Scientist: The target is a YqgQ family protein from Bacillaceae: MKKTVFEVQQLLKRFGMFVYTGNRLGDLELMEEELHELYDMKMIDQDLYLEARMILKAEMTKERDKYESNN

The starting nanobody, numbered sequentially along its chain: EVQLVESGGGLVQPGGSLRLSCAASGRTFEDYSIGWFRQAPGKGRELVASIFSTGGNTYYPDSVEGRFTISRDNAKRMVYLQMNSLRAEDTAVYYCAAIPPTPRENDDLYWGQGTQVTVSS

Predicted complex (target, then binder):
């Protein structure tokens, strides 16, 4: 099954937790915090949490790479 | 804390195969989720495979689905990426990366140093 940031957004919306700010990296960081909160509250299991967290980390990595110059 | 070292990269012809290895050291390896990323010249790192600590579930993006297979051997503290039907666009530095199982830490991925894969005639 394809796993995307969109699917993580939909997951967070089901729990009323997603707030769009317009800053891509900031929104990803907020999504990760909201995801962690769901896991702490036992609303999602460990497999789903780790899967969604990897998706967010991968996208954050890609976003950071866009704005960082390497020599 | 976990430390990761990639190996198995090299030069291969289109249509060929390579198997990458990621050796892990440190605490309870079996609790970590592991991902393989790649970075082509001038591009950001992209996830190409992941395997989760529980249940053995895996993930692949469409670009490699059916060609790449991630697996793990917890007894040997190894994660493998079998790459088949390689194409020129698979040329990149390949990294393994780990997420610890502890959900309370705002921790970043633990990264290996990378291994070069070049697909060329």
């Amino acid at each position: 099954m394809k796993k995307t940031v969109f699917e993580v957004q939909q997951l967070l919306k089901r729990f009323g937790m997603f707030v769009y700010t317009g800053n891509r990296l900031g929104d990803l960081e907020l999504m990760e915090e909201e995801l962690h909160e769901l896991y702490d509250m036992k609303m999602i299991d460990q497999d789903l949490y780790l899967e969604a967290r990897m998706i967010l980390k991968a996208e954050m990595t890609k976003e950071r790479d866009k704005y960082e110059s390497n020599n | 804390e976990v430390q990761l070292v990639e190996s198995g990269g090299g030069l291969v012809q289109p249509g060929g195969s390579l198997r990458l290895s990621c050796a892990a050291s440190g605490r309870t390896f079996e609790d970590y989720s592991i991902g393989w990323f790649r970075q082509a010249p001038g591009k950001g790192r992209e996830l190409v495979a992941s395997i989760f600590s529980t249940g053995g579930n895996t993930y692949y993006p469409d670009s490699v689905e059916g060609r790449f297979t991630i697996s793990r051997d917890n007894a040997k503290r190894m994660v493998y990426l079998q790459m088949n039907s390689l194409r020129a666009e698979d040329t990149a530095v390949y990294y393994c990366a780990a997420i610890p199982p502890t959900p309370r830490e705002n921790d970043d991925l633990y990264w290996g140093q990378g291994t070069q894969v070049t697909v060329s005639s």

All binding outcomes and structures here are computed predictions rather than measurements.

What does F52S/Y59N do in the binder's CDR2?

Colleague: It is predicted to be advantageous and becomes the running best. Binder Ser52 gives up phenylalanine's packing against target Leu50 and Glu51, while Asn59 keeps tyrosine's contact and backbone hydrogen bond with target Lys3. The contacts don't explain the gain.

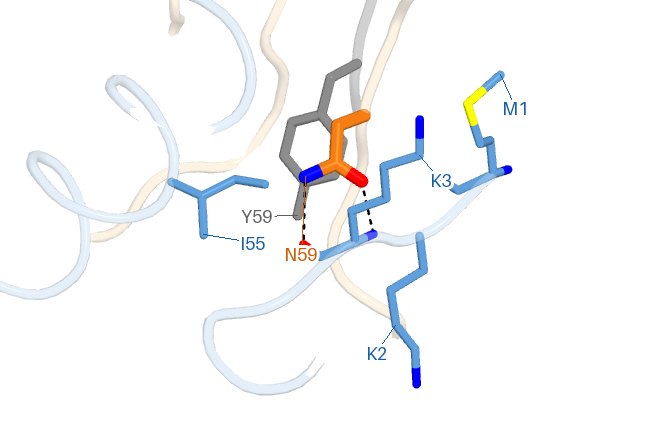
Y59N near target Met1, Lys2, Lys3 and Ile55, with the old side chain gray, the new one orange and target residues blue. Only one of the repeated predictions is pictured each time, with dashes for its possible hydrogen bonds; the discussion ignores those that don't recur across predictions.

Scientist: And P103L/D108A in CDR3?

Colleague: That is predicted to be severely damaging, so it is dropped. The nanobody binds in a different orientation. Its Leu103 meets target Phe15, whereas proline lay against His36 and Arg53, and Ala108 loses aspartate's faint contact with target Lys57.

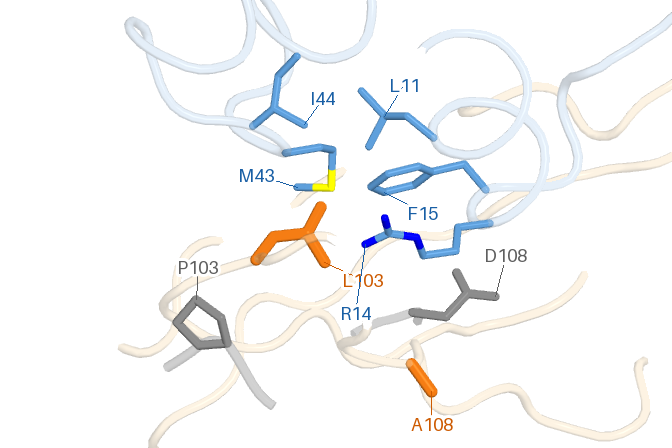
P103L/D108A near target Arg14 and Phe15, with the old binder overlaid on the new pose.

Scientist: How about S53L/P101I, in CDR2 and CDR3?

Colleague: This pair is predicted to be advantageous and is carried forward. Both old residues only grazed the target. Now binder Leu53 rests against target Gln46 and Leu50, and Ile101 against those two and Tyr39, with a backbone hydrogen bond to Arg53. The larger nonpolar side chains probably bury surface that was underused.

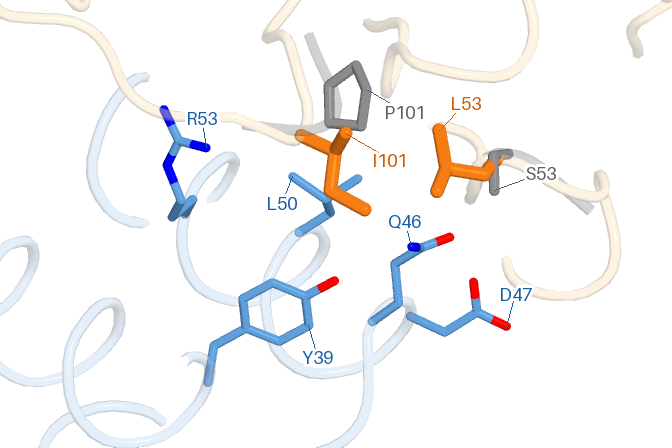
S53L/P101I with target Tyr39, Gln46, Leu50 and Arg53.

Scientist: What comes of I34V/I99V/P103F, in CDR1 and CDR3?

Colleague: Predicted to be advantageous, it becomes the running best. Binder Phe103 covers target Glu32, Glu33 and His36, where proline reached only His36. Val99 keeps target Arg53 and Met54 but loses Lys57, and position 34 stays peripheral. The ring's broad face may help, though three simultaneous substitutions leave the credit unclear.

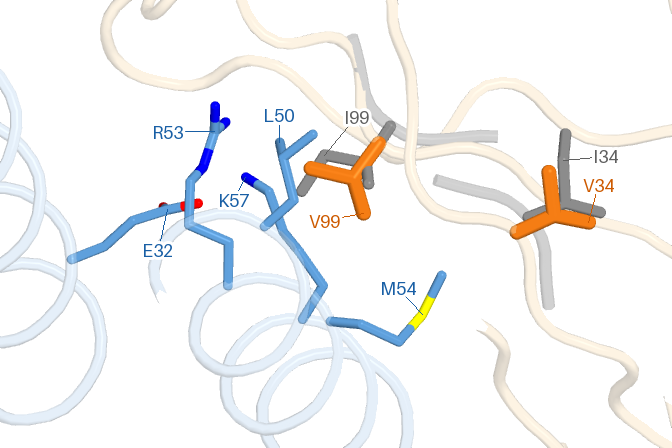
I34V/I99V with target Arg53, Met54 and Lys57.

Scientist: Where does Y32F/L53F/D107N, touching all three CDRs, lead?

Colleague: It is predicted to be damaging, and the running best stands. Binder Phe53 trades leucine's packing against target Gln46 and Leu50 for a backbone hydrogen bond to Asp47, so a rigid ring may fit less well. Asn107 also loses a backbone hydrogen bond to target Lys57, while position 32 remains marginal.

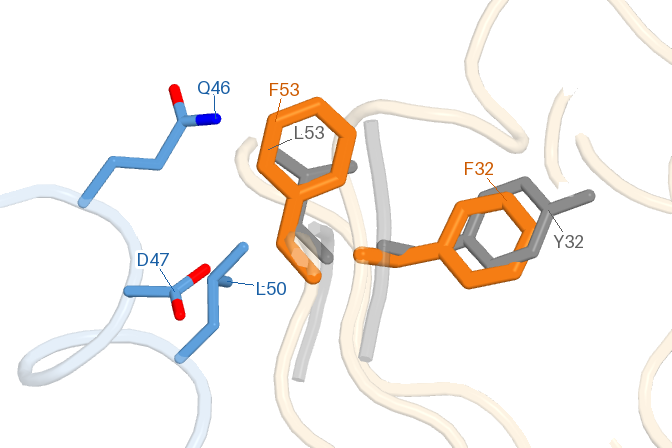
Y32F/L53F with target Gln46, Asp47 and Leu50.

Scientist: What about T58S/I101P?

Colleague: The prediction is that it's damaging, so it isn't kept. Binder Ile101 lay against target Tyr39, Gln46, Tyr49 and Leu50, and proline holds none of them steadily. Ser58 in CDR2 adds just a brush with target Met1. CDR2 also loses hydrogen bonds to target Asp47.

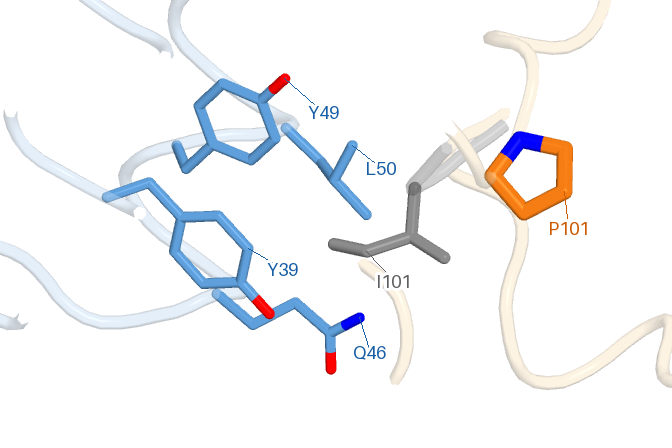
I101P with target Tyr39, Gln46, Tyr49 and Leu50.

Scientist: And I101P/T102S?

Colleague: That too is predicted to be damaging and is discarded. Binder Pro101 only skims the patch isoleucine covered, and position 102 grazes target Arg53 either way. Two variants sharing I101P suggest that proline is too compact to fill this site.

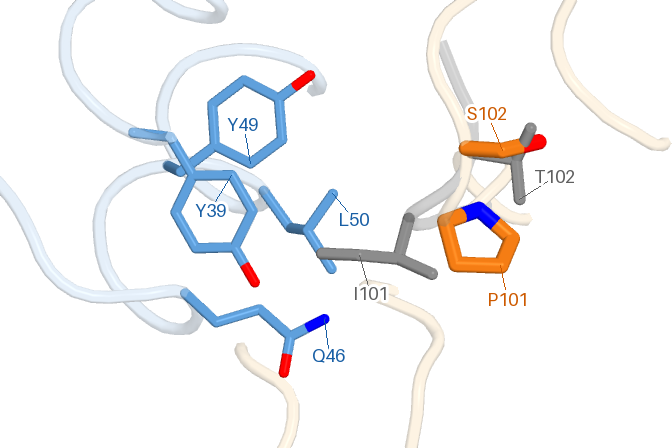
I101P/T102S with target Tyr39, Gln46, Tyr49 and Leu50.

Scientist: How does A97L/F103Y/D108Y fare in CDR3?

Colleague: It is predicted to be strongly damaging and is set aside. The pose shifts, and binder Tyr103 keeps target Glu32 and His36 but loses Glu33. Leu97 loses alanine's faint contact with target Met54, while Tyr108 settles against Arg64. The added bulk may displace the binder, which also loses packing against target Met1.

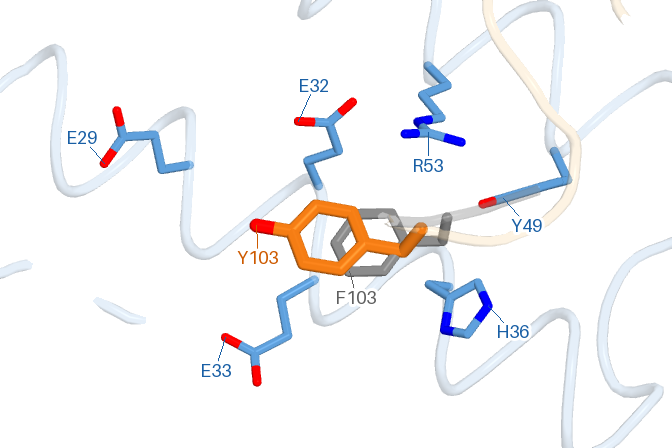
F103Y with target Glu32, Glu33 and His36.

Scientist: What happens with L53Y/V99E?

Colleague: This one is predicted to be very damaging, leaving the running best unchanged. Binder Tyr53 keeps leucine's packing and adds a hydrogen bond to target Gln46. Glu99 gains a salt bridge with target Arg53 but sits near the like-charged Glu32. Repulsion, and the cost of stripping water from a charge where valine sat, may outweigh the new bonds.

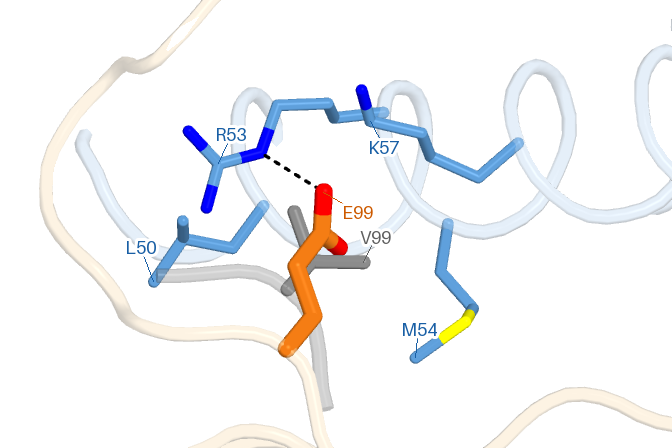
V99E with target Arg53, Met54 and Lys57.

Scientist: And N59Q/N106K?

Colleague: It is predicted to be heavily damaging and isn't retained. Binder Asn59 hydrogen-bonded to the backbone of target Lys2 and Lys3 and touched Met1, but glutamine keeps only Lys3. The neighboring backbone bond from binder Tyr60 to target Lys2 also goes, so the extra carbon may spoil a close fit. CDR3's Lys106 gains firmer contact with target Glu29.

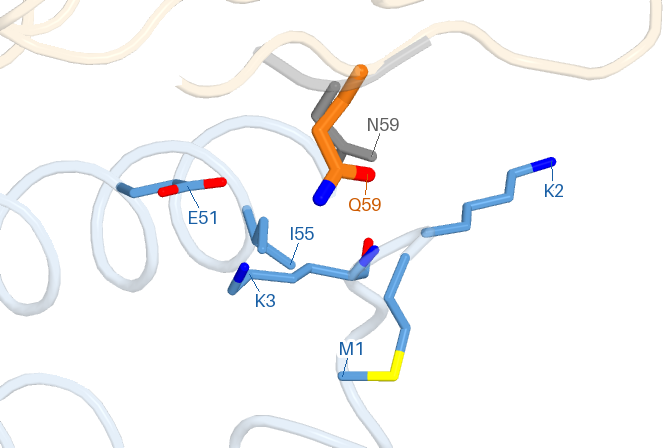
N59Q with target Met1, Lys2 and Lys3.

Scientist: What does N57G/P100G/I101P give?

Colleague: A variant predicted to be severely damaging, so it is dropped. No reliable binding geometry emerges, and new contacts can't be read. Previously, binder Pro100 made a backbone hydrogen bond to target Arg53, and Asn57 was peripheral. Two glycines may loosen the loops just as Ile101's packing is removed.

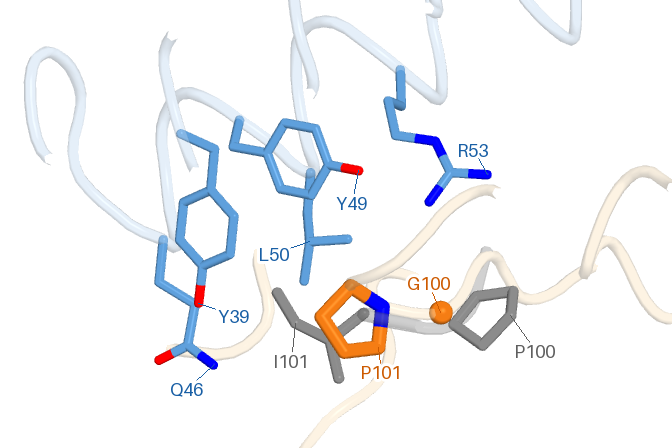
P100G/I101P overlaid on the earlier design's pose, near target Tyr39, Leu50 and Arg53.

Scientist: How about N57H/L109Q?

Colleague: That is predicted to be highly damaging, and the running best stays. Binder His57 engages target Lys3, Asp47 and Glu51, which asparagine only brushed. But CDR3's Gln109 loses leucine's contact with target Met54, keeping just Lys57, and backbone bonds to Lys2 disappear. A polar amide probably suits methionine less well than leucine does.

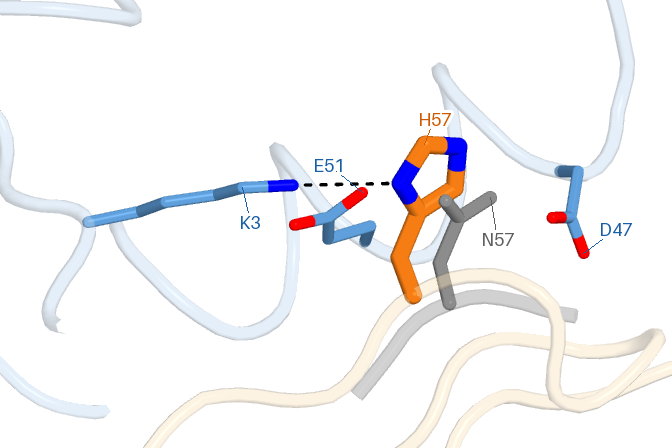
N57H with target Lys3, Asp47 and Glu51.

Scientist: What of S33I/T54R, in CDR1 and CDR2?

Colleague: The pair is predicted to be very damaging and is discarded. Binder Ile33 adds target Met54 to serine's Leu50 contact. Thr54 hydrogen-bonded to target Asp47 through both backbone and side chain, yet arginine hardly reaches that residue, and binder Ser52 loses its bond there too. Short hydroxyl side chains seem to fit better than a long, oppositely charged one.

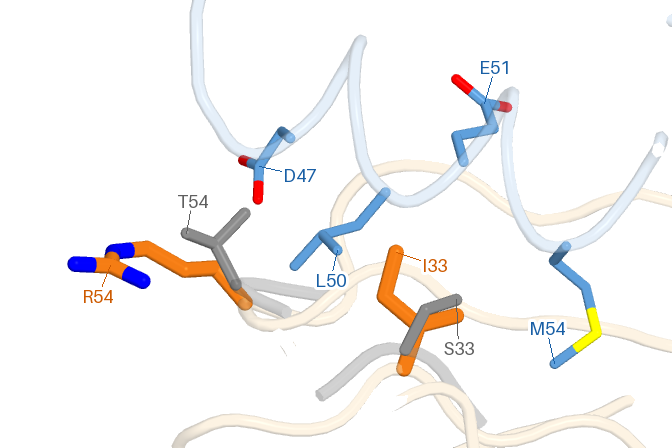
S33I/T54R with target Asp47, Leu50 and Met54.

Scientist: And L53S/N59Y/I101A?

Colleague: It is predicted to be damaging, so nothing carries forward. Binder Ser53 swaps leucine's packing for hydrogen bonds to target Asp47, Ala101 retains only target Leu50, and Tyr59 touches target Met1 without asparagine's backbone bonds. Lost nonpolar coverage and lost bonds could both contribute.

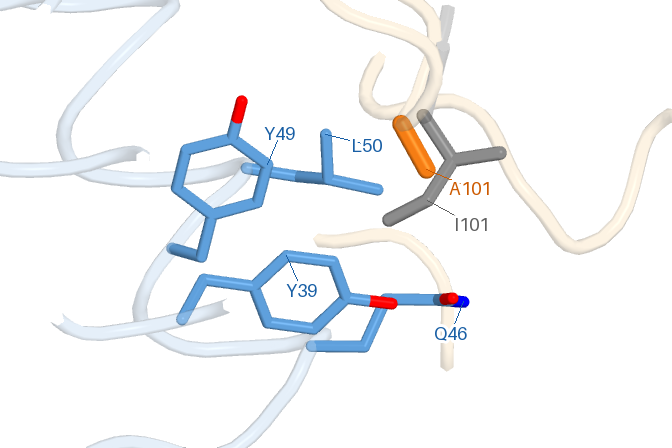
I101A with target Tyr39, Gln46, Tyr49 and Leu50.

Scientist: What follows from S33R/L109P?

Colleague: This variant is predicted to be severely damaging and isn't kept. The nanobody docks differently. Its residue 33 leaves target Leu50 to bond with Asp45 and the Lys42 backbone, while residue 109 moves from target Met54 and Lys57 to Arg14 and Phe15. A bulky charge or proline's backbone constraint may disfavor the earlier fit.

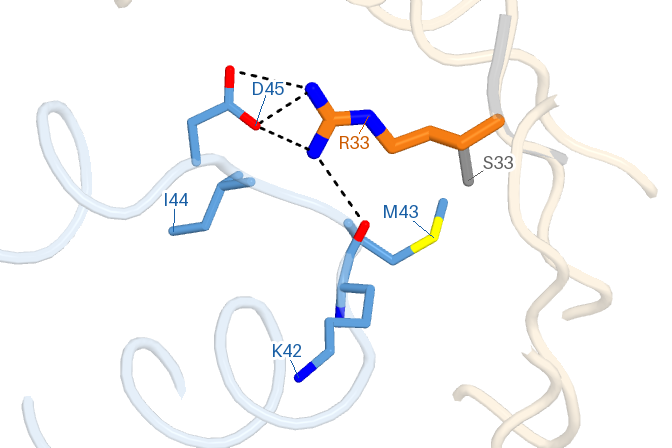
S33R near target Lys42 and Asp45, with the old binder overlaid on the new pose.

Scientist: How does T54R/N59Y turn out?

Colleague: Predicted to be strongly damaging, it leaves the running best in place. Binder Arg54 again loses threonine's hydrogen bonds to target Asp47. Tyr59 lies against target Lys3 without asparagine's backbone bonds. Both of CDR2's polar anchors appear to be disrupted together.

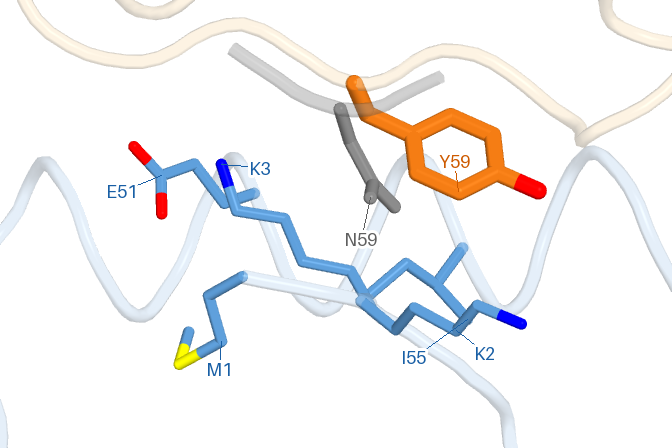
N59Y with target Met1, Lys2 and Lys3.

Scientist: And Y32K/S50F/T102P, one in each CDR?

Colleague: It is predicted to be very damaging and is set aside. The complex is too uncertain to assign contacts. The original binder residues only grazed target Leu50, Met54 and Arg53, respectively, so lost contacts explain little. Crowding by phenylalanine or altered loop shape is possible.

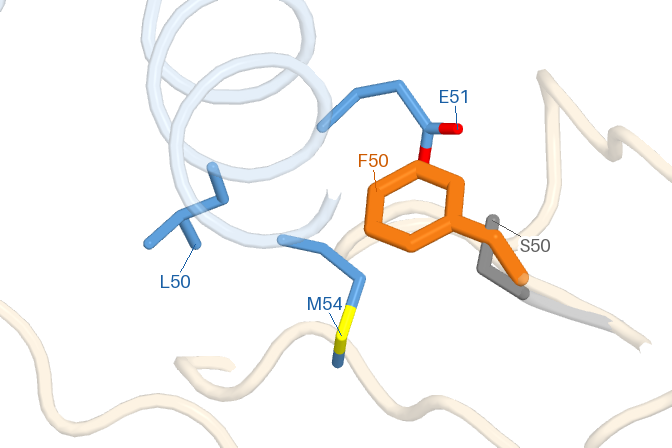
S50F overlaid on the earlier design's pose, near target Leu50, Glu51 and Met54.

Scientist: What about S33K/N57R/I101E?

Colleague: That is predicted to be heavily damaging and is dropped. Binder Lys33 gains salt bridges with target Asp47 and Glu51, and Arg57 with Asp45 and Asp47. However, Glu101 abandons most of isoleucine's packing, and framework Arg45 loses its hold on target Thr61 and Asp65. The new charge pairs apparently can't compensate.

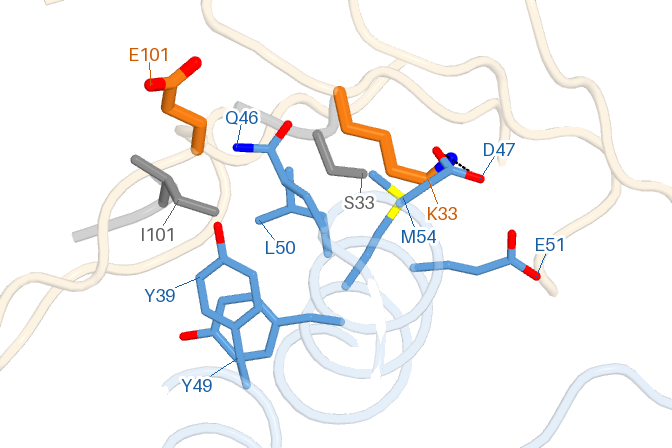
S33K/I101E with target Tyr39, Asp47, Leu50 and Glu51.

Scientist: Which design is best overall?

Colleague: The one combining F52S/Y59N, S53L/P101I and I34V/I99V/P103F. It is predicted to be highly advantageous relative to the start, with a confidently modelled interface: EVQLVESGGGLVQPGGSLRLSCAASGRTFEDYSVGWFRQAPGKGRELVASISLTGGNTNYPDSVEGRFTISRDNAKRMVYLQMNSLRAEDTAVYYCAAVPITFRENDDLYWGQGTQVTVSS

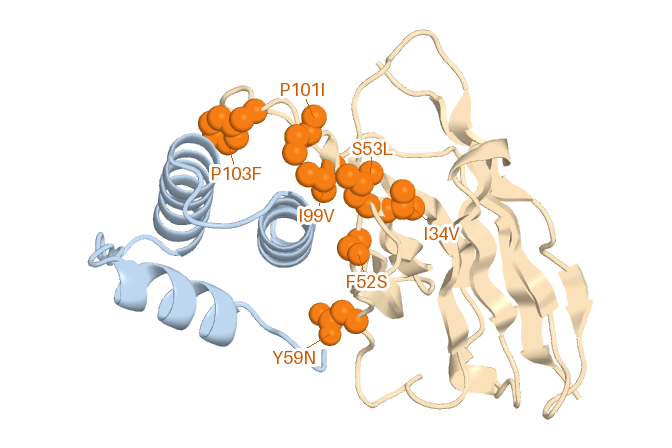
The final complex, with the target pale blue, the binder pale orange and side chains differing from the start as orange spheres.

Scientist: So what does this target want from a binder?

Colleague: The predictions favor nonpolar coverage of its helices. That means binder Leu53 and Ile101 around target Gln46 and Leu50, Val99 and Leu109 at target Met54, and Phe103 across target Glu32, Glu33 and His36. Binder framework residues Phe37, Leu47, Arg45 and Trp111, never varied, hold the stretch from target Met54 to Asp65.

Short polar side chains are favored at the anchors: binder Ser52 and Thr54 for target Asp47, and Asn59 for the backbone of target Lys2 and Lys3.

The predictions argue against shrinking or charging binder position 101, aromatic rings at 53, glutamate at 99, and longer side chains at 33, 54 or 59. Since substitutions always came in groups, these preferences are inferences, but extra salt bridges repeatedly fail to make up for a disturbed fit.